Q: The target is barrier to autointegration factor 1 from Amphiprion, with this sequence: MVPLSSVRMSPTKKQRNFVSELIGDKPVTALPGVRPDLGKKLQQKGYERADKLLGRFLVMRRDTEAFSDWLRRTSGAKPHLATSCINALQEYCDNNL

The starting minibinder is: MSELEKKAYRLLKELGKEVKVEKNRAIVKAYFMSVRLLGQVKHSPPAIVKEESEYVKELVENIEAKTEEGKKRVEKLLEILNIIIKLMN

Here is the predicted structure of the unmutated complex.
């Protein structure tokens, strides 16, 4: 049985753009699933740039369940948005780290 | 912002340019962990930032840098992390 879209989704243009370039000084809203309202909540916690959020993902040893719980608790992100963000971070790590 | 904190940001900015061409993945990972940690100095409880910085420092201390450039980048990472730990005292 294949889980519904929760296991794998086709990458969006936003995900392909994020994972294909050096992260640089991109805002956190460059990540899939991080809309302006979520980005503002992350900024209030010191995560205004994508590189800072990647840093947290790495310190959490890429534990996607723990990271998802933290992201949703901190920002109110809905599950599918948190998943989109995590998939982009994971793919970036696989390709570049 | 204190002079010590300003120094950490300057070193991190310099390192950010250098890691664009760095092939040692552990150095690049530690860079991103340090970017986050420095950004958390004013947003997270000091004990937590200190503990996490000591964890990353241990990771950096175990990096086997093979190039002179990589060794210099490891030293810069250690300096940044030591500053963060000092700021959290």
């Amino acid at each position: 049985m294949v889980p519904l879209s929760s296991v794998r989704m086709s990458p969006t243009k936003k995900q392909r753009n994020f994972v294909s370039e050096l992260i640089g000084d991109k805002p956190v809203t460059a990540l899939p699933g991080v809309r302006p309202d979520l980005g503002k909540k992350l900024q209030q916690k010191g995560y205004e740039r994508a590189d800072k959020l990647l840093g947290r993902f790495l310190v959490m040893r890429r534990d996607t369940e723990a990271f998802s719980d933290w992201l949703r608790r901190t920002s109110g992100a809905k599950p599918h948005l948190a998943t989109s963000c995590i998939n982009a971070l994971q793919e970036y790590c696989d390709n570049n780290l | 912002m204190s002079e010590l904190e300003k120094k950490a940001y300057r070193l991190l900015k310099e390192l950010g340019k250098e890691v664009k061409v760095e092939k040692n993945r552990a150095i690049v990972k530690a860079y991103f962990m340090s970017v986050r940690l420095l950004g958390q100095v004013k947003h997270s409880p000091p004990a937590i930032v200190k503990e996490e910085s000591e964890y990353v420092k241990e990771l950096v201390e175990n990096i086997e840098a093979k190039t002179e450039e990589g060794k210099k980048r490891v030293e810069k990472l250690l300096e940044i992390l030591n500053i963060i730990i000092k700021l959290m005292n």

A: The structures and binding effects that follow are all computed, so however plausible they seem, they remain unmeasured predictions.

Q: The first design is K20E/R25I/F32L. The binder's Lys20, in helix 1, touches target Leu22. In helix 2, Arg25 rests against target Leu97, and Phe32 against Ile23, Asp51, Leu54 and Leu97. How does it fare?

A: It scores far below the start, and its placement on the target is uncertain. Leucine may be too small for the largely hydrophobic patch under the phenyl ring, but two positive charges disappear as well, so the cause is unresolved.

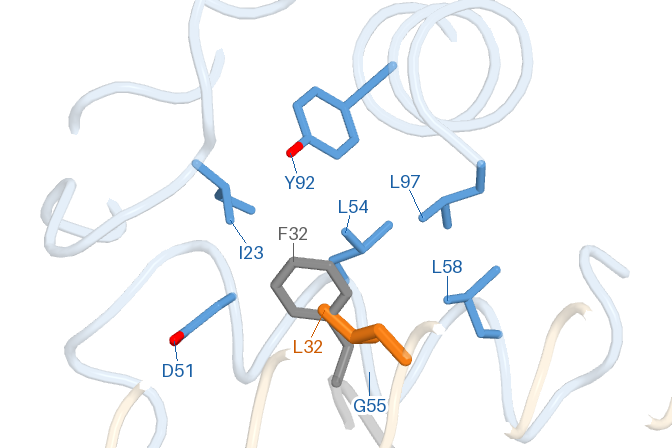
F32L is shown near target Ile23, Leu54 and Leu97, with the old side chain gray, the new one orange and target residues blue. Throughout, dashed lines are the polar contacts of just the one model drawn; the discussion ignores those that don't recur across predictions.

Q: What about K29L/F32M/R36Y, all in helix 2? Besides Phe32, this replaces Lys29, which touches target Leu97, and Arg36, which hydrogen-bonds to target Tyr47 and lies against Lys52, Gly55 and the like-charged Arg56.

A: Predicted affinity is much lower. The binder shifts, with Leu29 on target Leu58 and Leu97, Met32 on Leu22, Ile23 and Leu54, and Tyr36 hydrogen-bonded to Arg56. Binder Val28 leaves Leu97, and Gln40 loses its hydrogen bond to the target backbone. The new contacts apparently fail to make up for the disturbed fit.

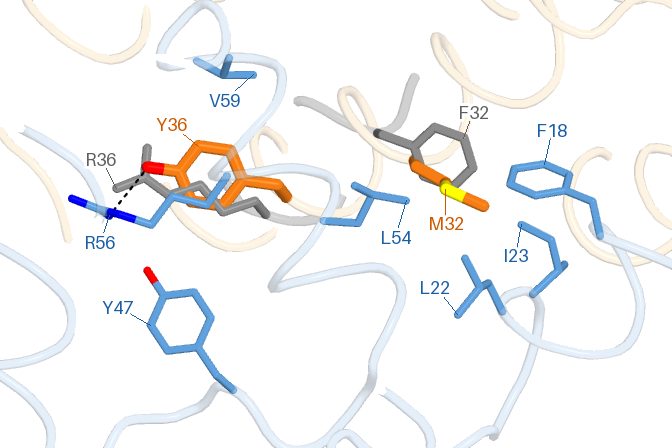
R36Y and F32M appear with target Leu22, Ile23, Tyr47 and Arg56.

Q: V28M/M33L/Q40M also alters helix 2. Val28 touches target Leu97, Met33 covers Leu58 and Val59, and Gln40 sits against Tyr47 while hydrogen-bonding to the Lys45 backbone. What happens?

A: The predicted loss is large, and no reliable binding mode emerges. Methionine cannot reproduce glutamine's hydrogen bond, though the altered shapes at 28 and 33 could matter too.

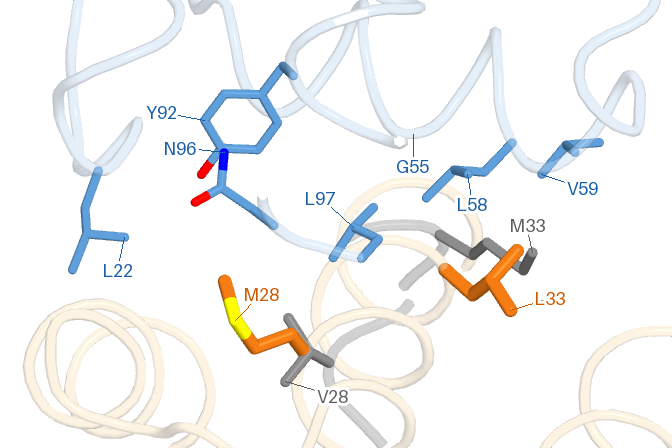
M33L and V28M are drawn with target Leu58, Val59 and Leu97.

Q: And G39A alone? This helix 2 glycine only grazes target Lys52.

A: It is computed to be strongly unfavorable, with no trustworthy placement. Alanine normally suits a helix better than glycine, so one inference is that the target comes too close here to admit even a methyl group.

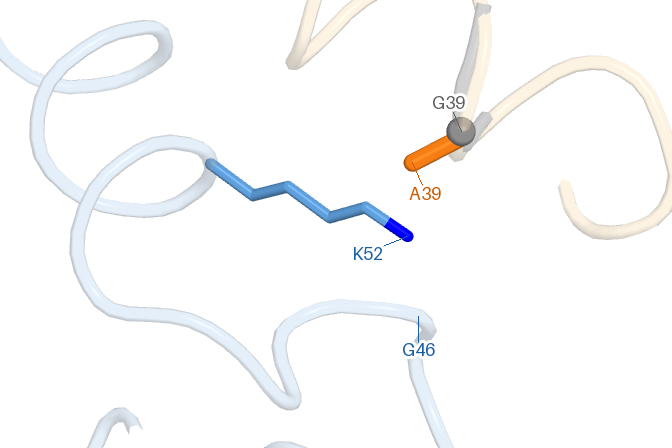
G39A is laid onto the earlier pose beside target Gly46 and Lys52.

Q: What does Q40M do by itself, replacing the glutamine that meets target Lys45 and Tyr47?

A: The design scores far below the start and has no well-defined position. This mutation is therefore enough for a predicted loss. Methionine has a similar reach but no hydrogen-bond donor, which suggests that this edge of the site needs a polar anchor.

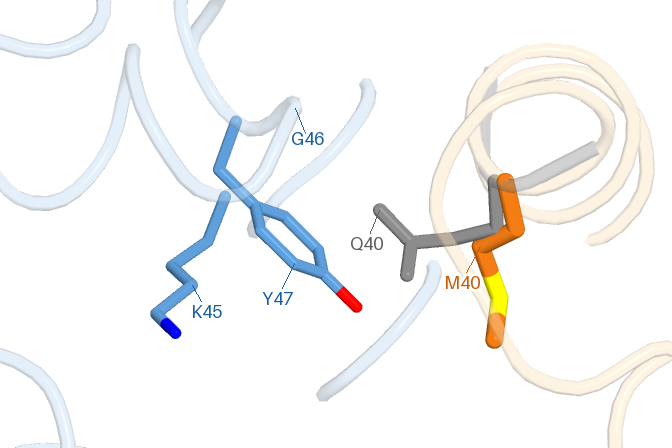
Q40M is overlaid on the earlier pose with target Lys45, Gly46 and Tyr47.

Q: Next is R25E/M33Q/E52R. Arg25 touches target Leu97, Met33 touches Leu58 and Val59, and Glu52, in helix 3, also touches Val59. What is the effect?

A: The predicted effect is strongly negative, and the complex cannot be modelled reliably. Two charges are reversed and a hydrophobic contact turns polar, so any of the three could be responsible.

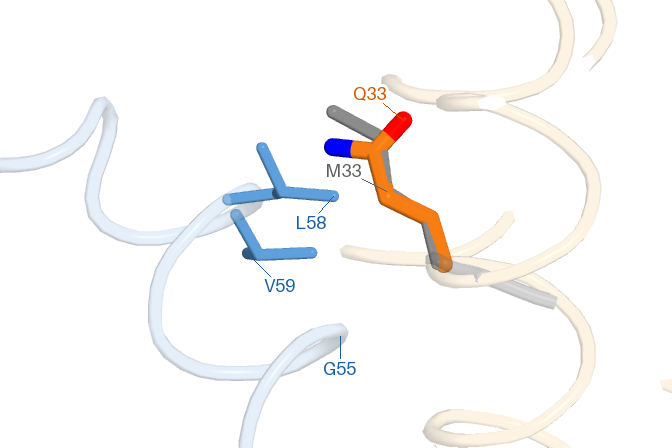
M33Q is placed on the earlier pose near target Gly55, Leu58 and Val59.

Q: How about K20V/V28I/V56F? Lys20 meets target Leu22, Val28 meets Leu97, and Val56 in helix 3 just brushes Val59.

A: Predicted affinity is far lower, with the docking left in doubt. The larger side chains at 28 and 56 might crowd the interface or the binder's own helices, but there are no dependable contacts to check that against.

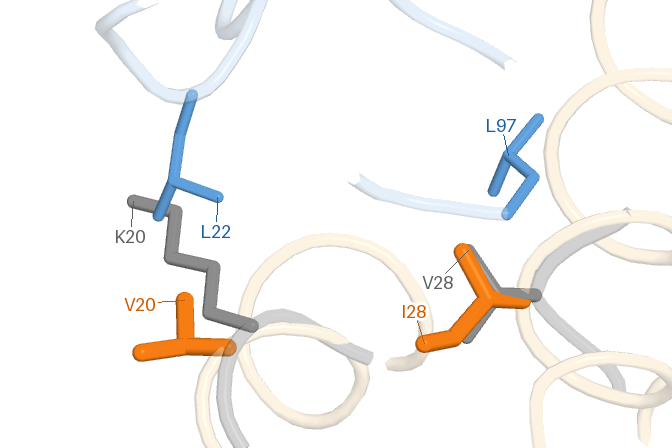
K20V and V28I are superimposed on the earlier pose with target Leu22 and Leu97.

Q: Consider R36K/H43Q/Y55H. Arg36 hydrogen-bonds to target Tyr47, His43 in a binder loop touches Lys45 and Gly46, and Tyr55 in helix 3 lies against target Arg61 and hydrogen-bonds to it. What follows?

A: A large predicted loss, without a convincing bound arrangement. Lysine keeps the positive charge beside target Arg56 while offering fewer ways to hydrogen-bond, and histidine gives Arg61 a smaller ring. Either might contribute, as might the loop mutation.

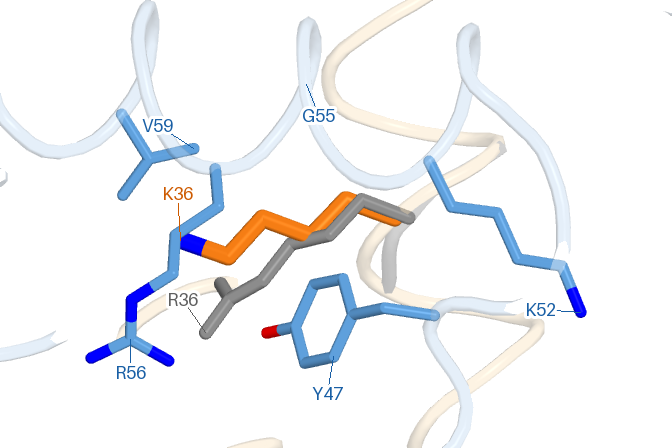
R36K is set on the earlier pose among target Tyr47, Lys52 and Arg56.

Q: What of R25Q alone, where the arginine rests on target Leu97?

A: It scores far below the start, and where it would sit is unclear. Leu97 ends the target chain as modelled, and target Asp94 is nearby. A positive side chain probably suits these carboxylates better than neutral glutamine does.

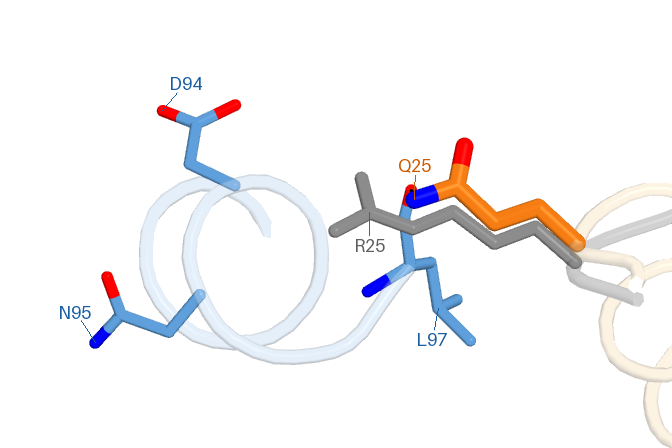
R25Q is shown with target Asp94, Asn95 and Leu97.

Q: R25F/F32Y/Y55D changes two binder residues that touch target Leu97, along with the tyrosine against Arg61. How does it compare?

A: The combination is computed to be very unfavorable. Phe25 still touches Leu97, but Tyr32 lacks the contact with Ile23, and Asp55 makes no lasting contact with the target. Lost packing and the missing charge at 25 are plausible causes. An acid at 55 does not automatically pair with Arg61.

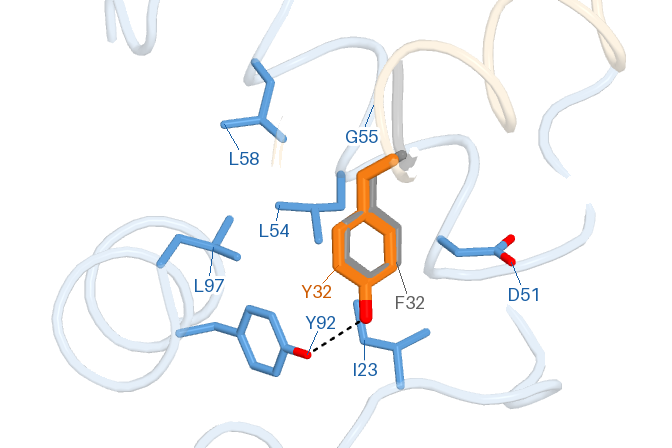
F32Y appears among target Ile23, Asp51, Leu54 and Leu97.

Q: And M33Q on its own, replacing the methionine over target Leu58 and Val59?

A: Predicted affinity is much lower, and the model finds no dependable fit. Glutamine is close to methionine in size, so polarity is the likely problem. Burying an amide against these hydrocarbon side chains would strip away its water without supplying new partners.

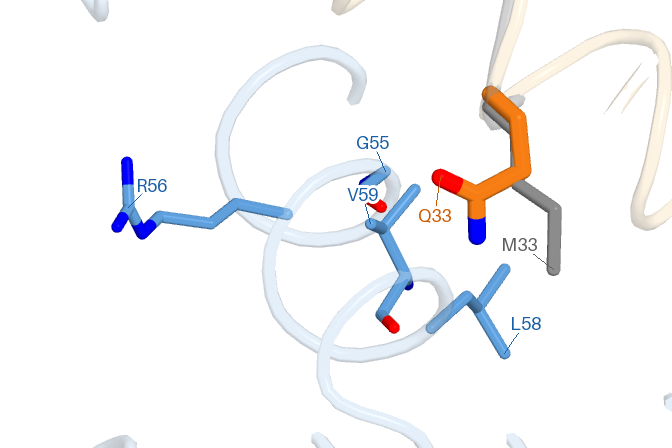
M33Q is laid over the earlier pose beside target Arg56, Leu58 and Val59.

Q: Take V28Y/F32L/Y55E. Val28 and Phe32 share target Leu97, Phe32 also reaches Ile23, Asp51 and Leu54, and Tyr55 meets Arg61. What is predicted?

A: The effect is heavily negative, with the binder's orientation unresolved. Two aromatic contacts are replaced and a bulky ring takes a small residue's place, so the individual costs cannot be separated.

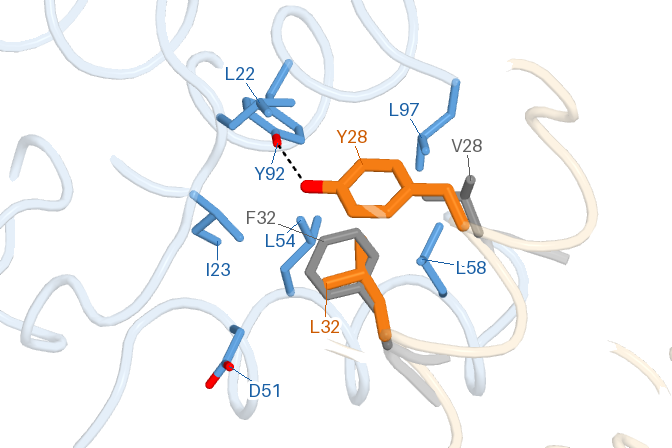
F32L and V28Y are drawn near target Leu22, Ile23, Leu54 and Leu97.

Q: What about R25H/M33P/V35I in helix 2? Arg25 touches target Leu97, Met33 touches Leu58 and Val59, and Val35 lies against Asp51 and Lys52.

A: This design scores far below the start and yields no credible complex. Proline lacks the backbone NH that a helix needs and may distort the main binding helix. Histidine is also mostly neutral, and the effect of Ile35 is unknown.

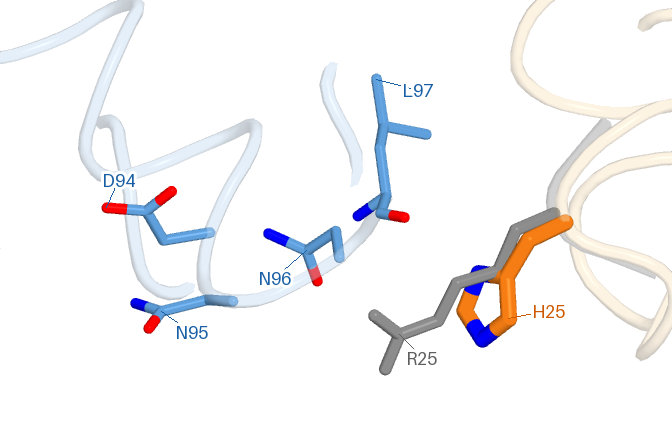
R25H is overlaid on the earlier pose near target Asp94, Asn96 and Leu97.

Q: What does R25K do, again replacing the arginine against target Leu97?

A: Predicted affinity is higher, and this becomes the working design. Lys25 keeps the Leu97 contact and adds a hydrogen bond to the target's Asn96 backbone. Binder Lys29 and Phe32 now touch Leu58, while Phe32 leaves Leu97. Lysine preserves the positive charge, and its shorter reach seems to fit the end of the target chain better.

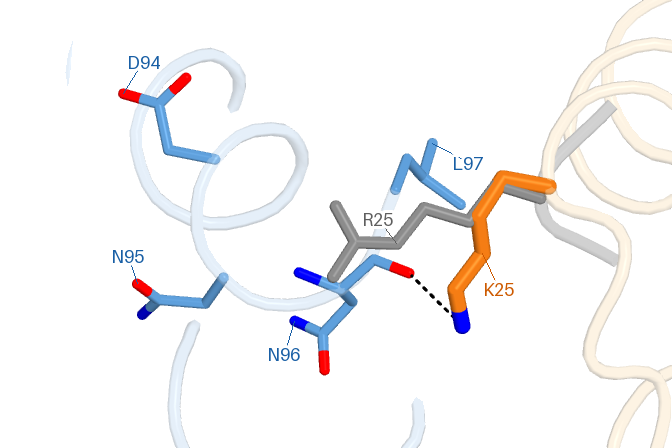
R25K is shown beside target Asp94, Asn95, Asn96 and Leu97.

Q: On that background comes F32H/R36Q/Q40D. Phe32 touches target Ile23, Asp51, Leu54 and Leu58. Arg36 hydrogen-bonds to Tyr47 near Arg56, and Gln40 to the Lys45 backbone. What results?

A: There is a large predicted loss against the working design. Gln36 keeps the Tyr47 hydrogen bond, and binder Asp40 and Glu52 both form salt bridges with target Arg56. However, His32 touches only Leu54, and the binder's His43 leaves Lys45 and Gly46. The charge pairs apparently cannot offset the lost packing and backbone hydrogen bond.

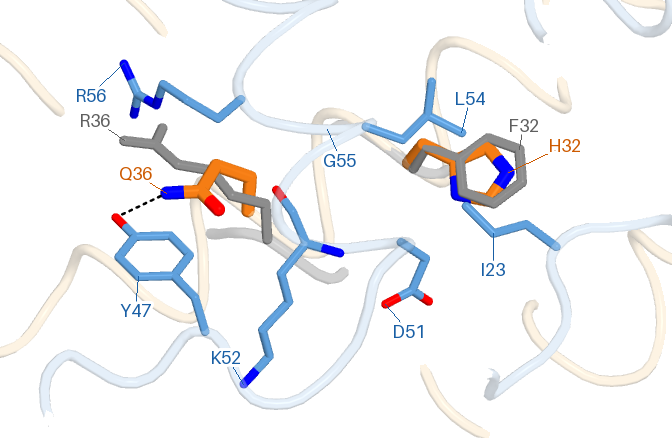
R36Q and F32H appear with target Tyr47, Leu54 and Arg56.

Q: And K25E/F32L/Y55F? Lys25 hydrogen-bonds to the target's Asn96 backbone, Phe32 covers the patch around Leu54, and Tyr55 hydrogen-bonds to Arg61.

A: It scores far below the working design, with no settled placement. Glutamate may be repelled by the target's acidic end, leucine covers less surface, and Phe55 lacks tyrosine's hydroxyl. Which matters most is unclear.

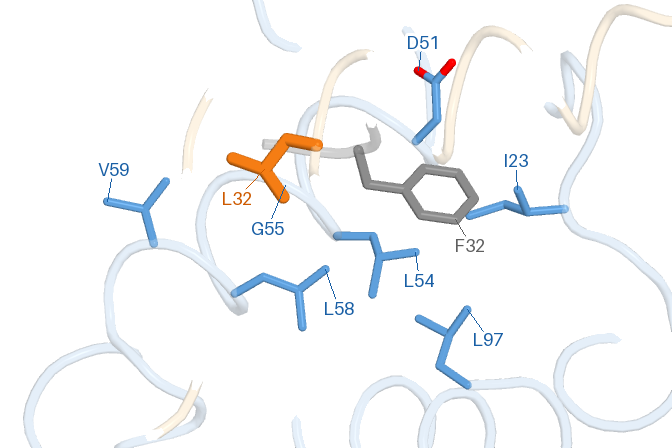
F32L is drawn with target Ile23, Asp51, Leu54 and Leu58.

Q: How does K25I fare alone, replacing the lysine that meets target Asn96 and Leu97?

A: It is computed to be strongly unfavorable, and the bound geometry is uncertain. Isoleucine could touch a leucine, but it offers neither a charge nor a side-chain hydrogen bond. Together with R25Q, this suggests that position 25 needs a positive tip.

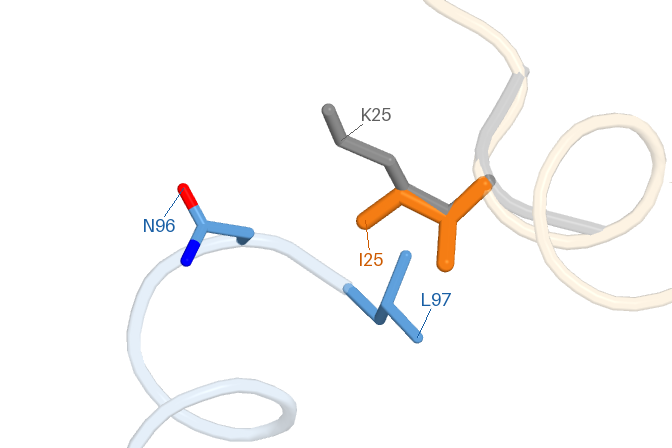
K25I is superimposed on the earlier pose with target Asn96 and Leu97.

Q: What about V28A/G39I/Y55F? Val28 touches target Leu97, Gly39 skims Lys52, and Tyr55 lies against Arg61.

A: Predicted affinity is far below that of the working design, and no reliable fit is found. Crowding by Ile39 would agree with the G39A result, though the smaller Ala28 and the missing hydroxyl at 55 may also cost something.

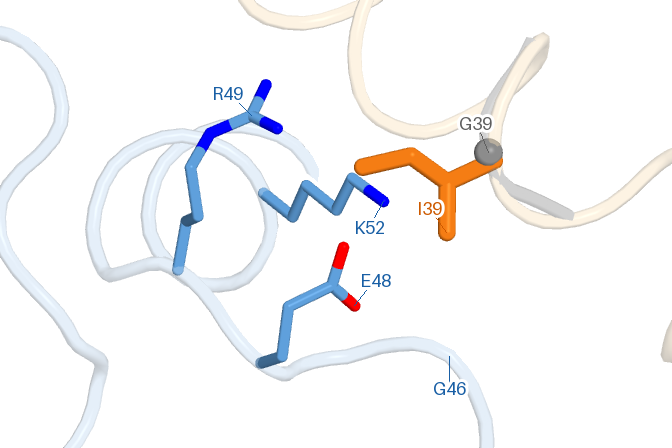
G39I is placed on the earlier pose near target Gly46, Glu48, Arg49 and Lys52.

Q: Next is R36A/Q40W/Y55W. Arg36 hydrogen-bonds to target Tyr47 and lies against Lys52, Gly55 and Arg56. Gln40 meets Tyr47 and the Lys45 backbone, and Tyr55 meets Arg61. What happens?

A: The result is a predicted gain, and all three mutations join Lys25 in the working design. Ala36 sits against target Gly55. Trp40 takes over the Tyr47 hydrogen bond and covers Arg56 and Val59, while Trp55 lies against Val59 and Arg61. Binder Leu37 and Glu52 gain contact with Val59, and Phe32 returns to Leu97. Lys29 and Phe32 leave Leu58, and His43 leaves Lys45.

Removing Arg36 probably eases repulsion from target Arg56 and makes room for Trp40, which, unlike methionine, can donate a hydrogen bond. None of these mutations is tested alone, so the credit is shared.

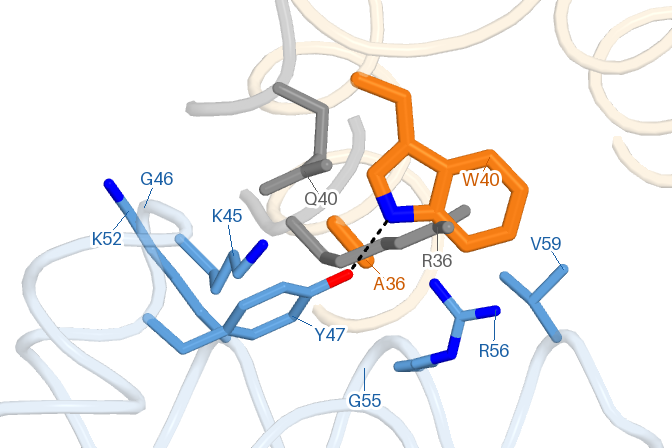
R36A and Q40W are shown with target Tyr47, Gly55, Arg56 and Val59.

Q: Which design is best overall?

A: R25K/R36A/Q40W/Y55W scores far above the start and has a confidently predicted interface, including a salt bridge from binder Glu52 to target Arg61. Its sequence is: MSELEKKAYRLLKELGKEVKVEKNKAIVKAYFMSVALLGWVKHSPPAIVKEESEWVKELVENIEAKTEEGKKRVEKLLEILNIIIKLMN

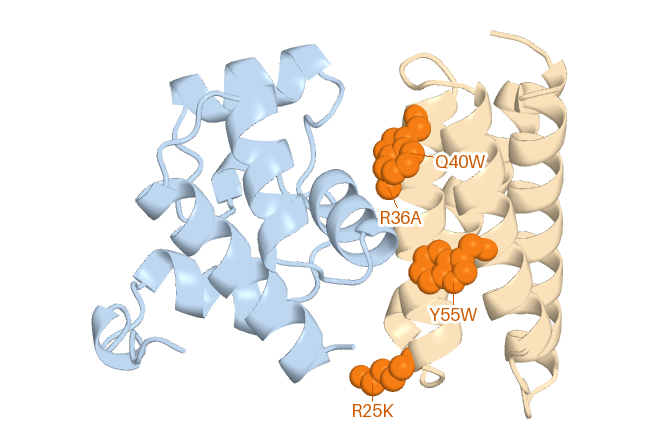
The whole final complex shows the target in pale blue, the binder in pale orange and the side chains that differ from the start as orange spheres.

Q: What does this target want from a binder?

A: The predictions favor a helix with a hydrophobic center and a hydrogen bond toward each end. Binder Phe32 covers target Ile23, Leu54 and Leu97, and Met33 covers Leu58 and Val59, supported by Val28 and Val35 on either side. Every replacement of Phe32 accompanies a predicted loss, though always alongside other mutations.

At one end, position 25 does best with lysine, which is positive and reaches the target's Asn96 backbone. At the other, the favored combination is a small Ala36 over target Gly55, Trp40 bonding to Tyr47, and Trp55 from helix 3 against Val59 and Arg61.

The single mutations argue against a neutral residue at 25, a polar one at 33, a side chain at 39 and methionine at 40. The combinations suggest, less firmly, avoiding proline in the binding helix and avoiding trades of hydrophobic packing for salt bridges.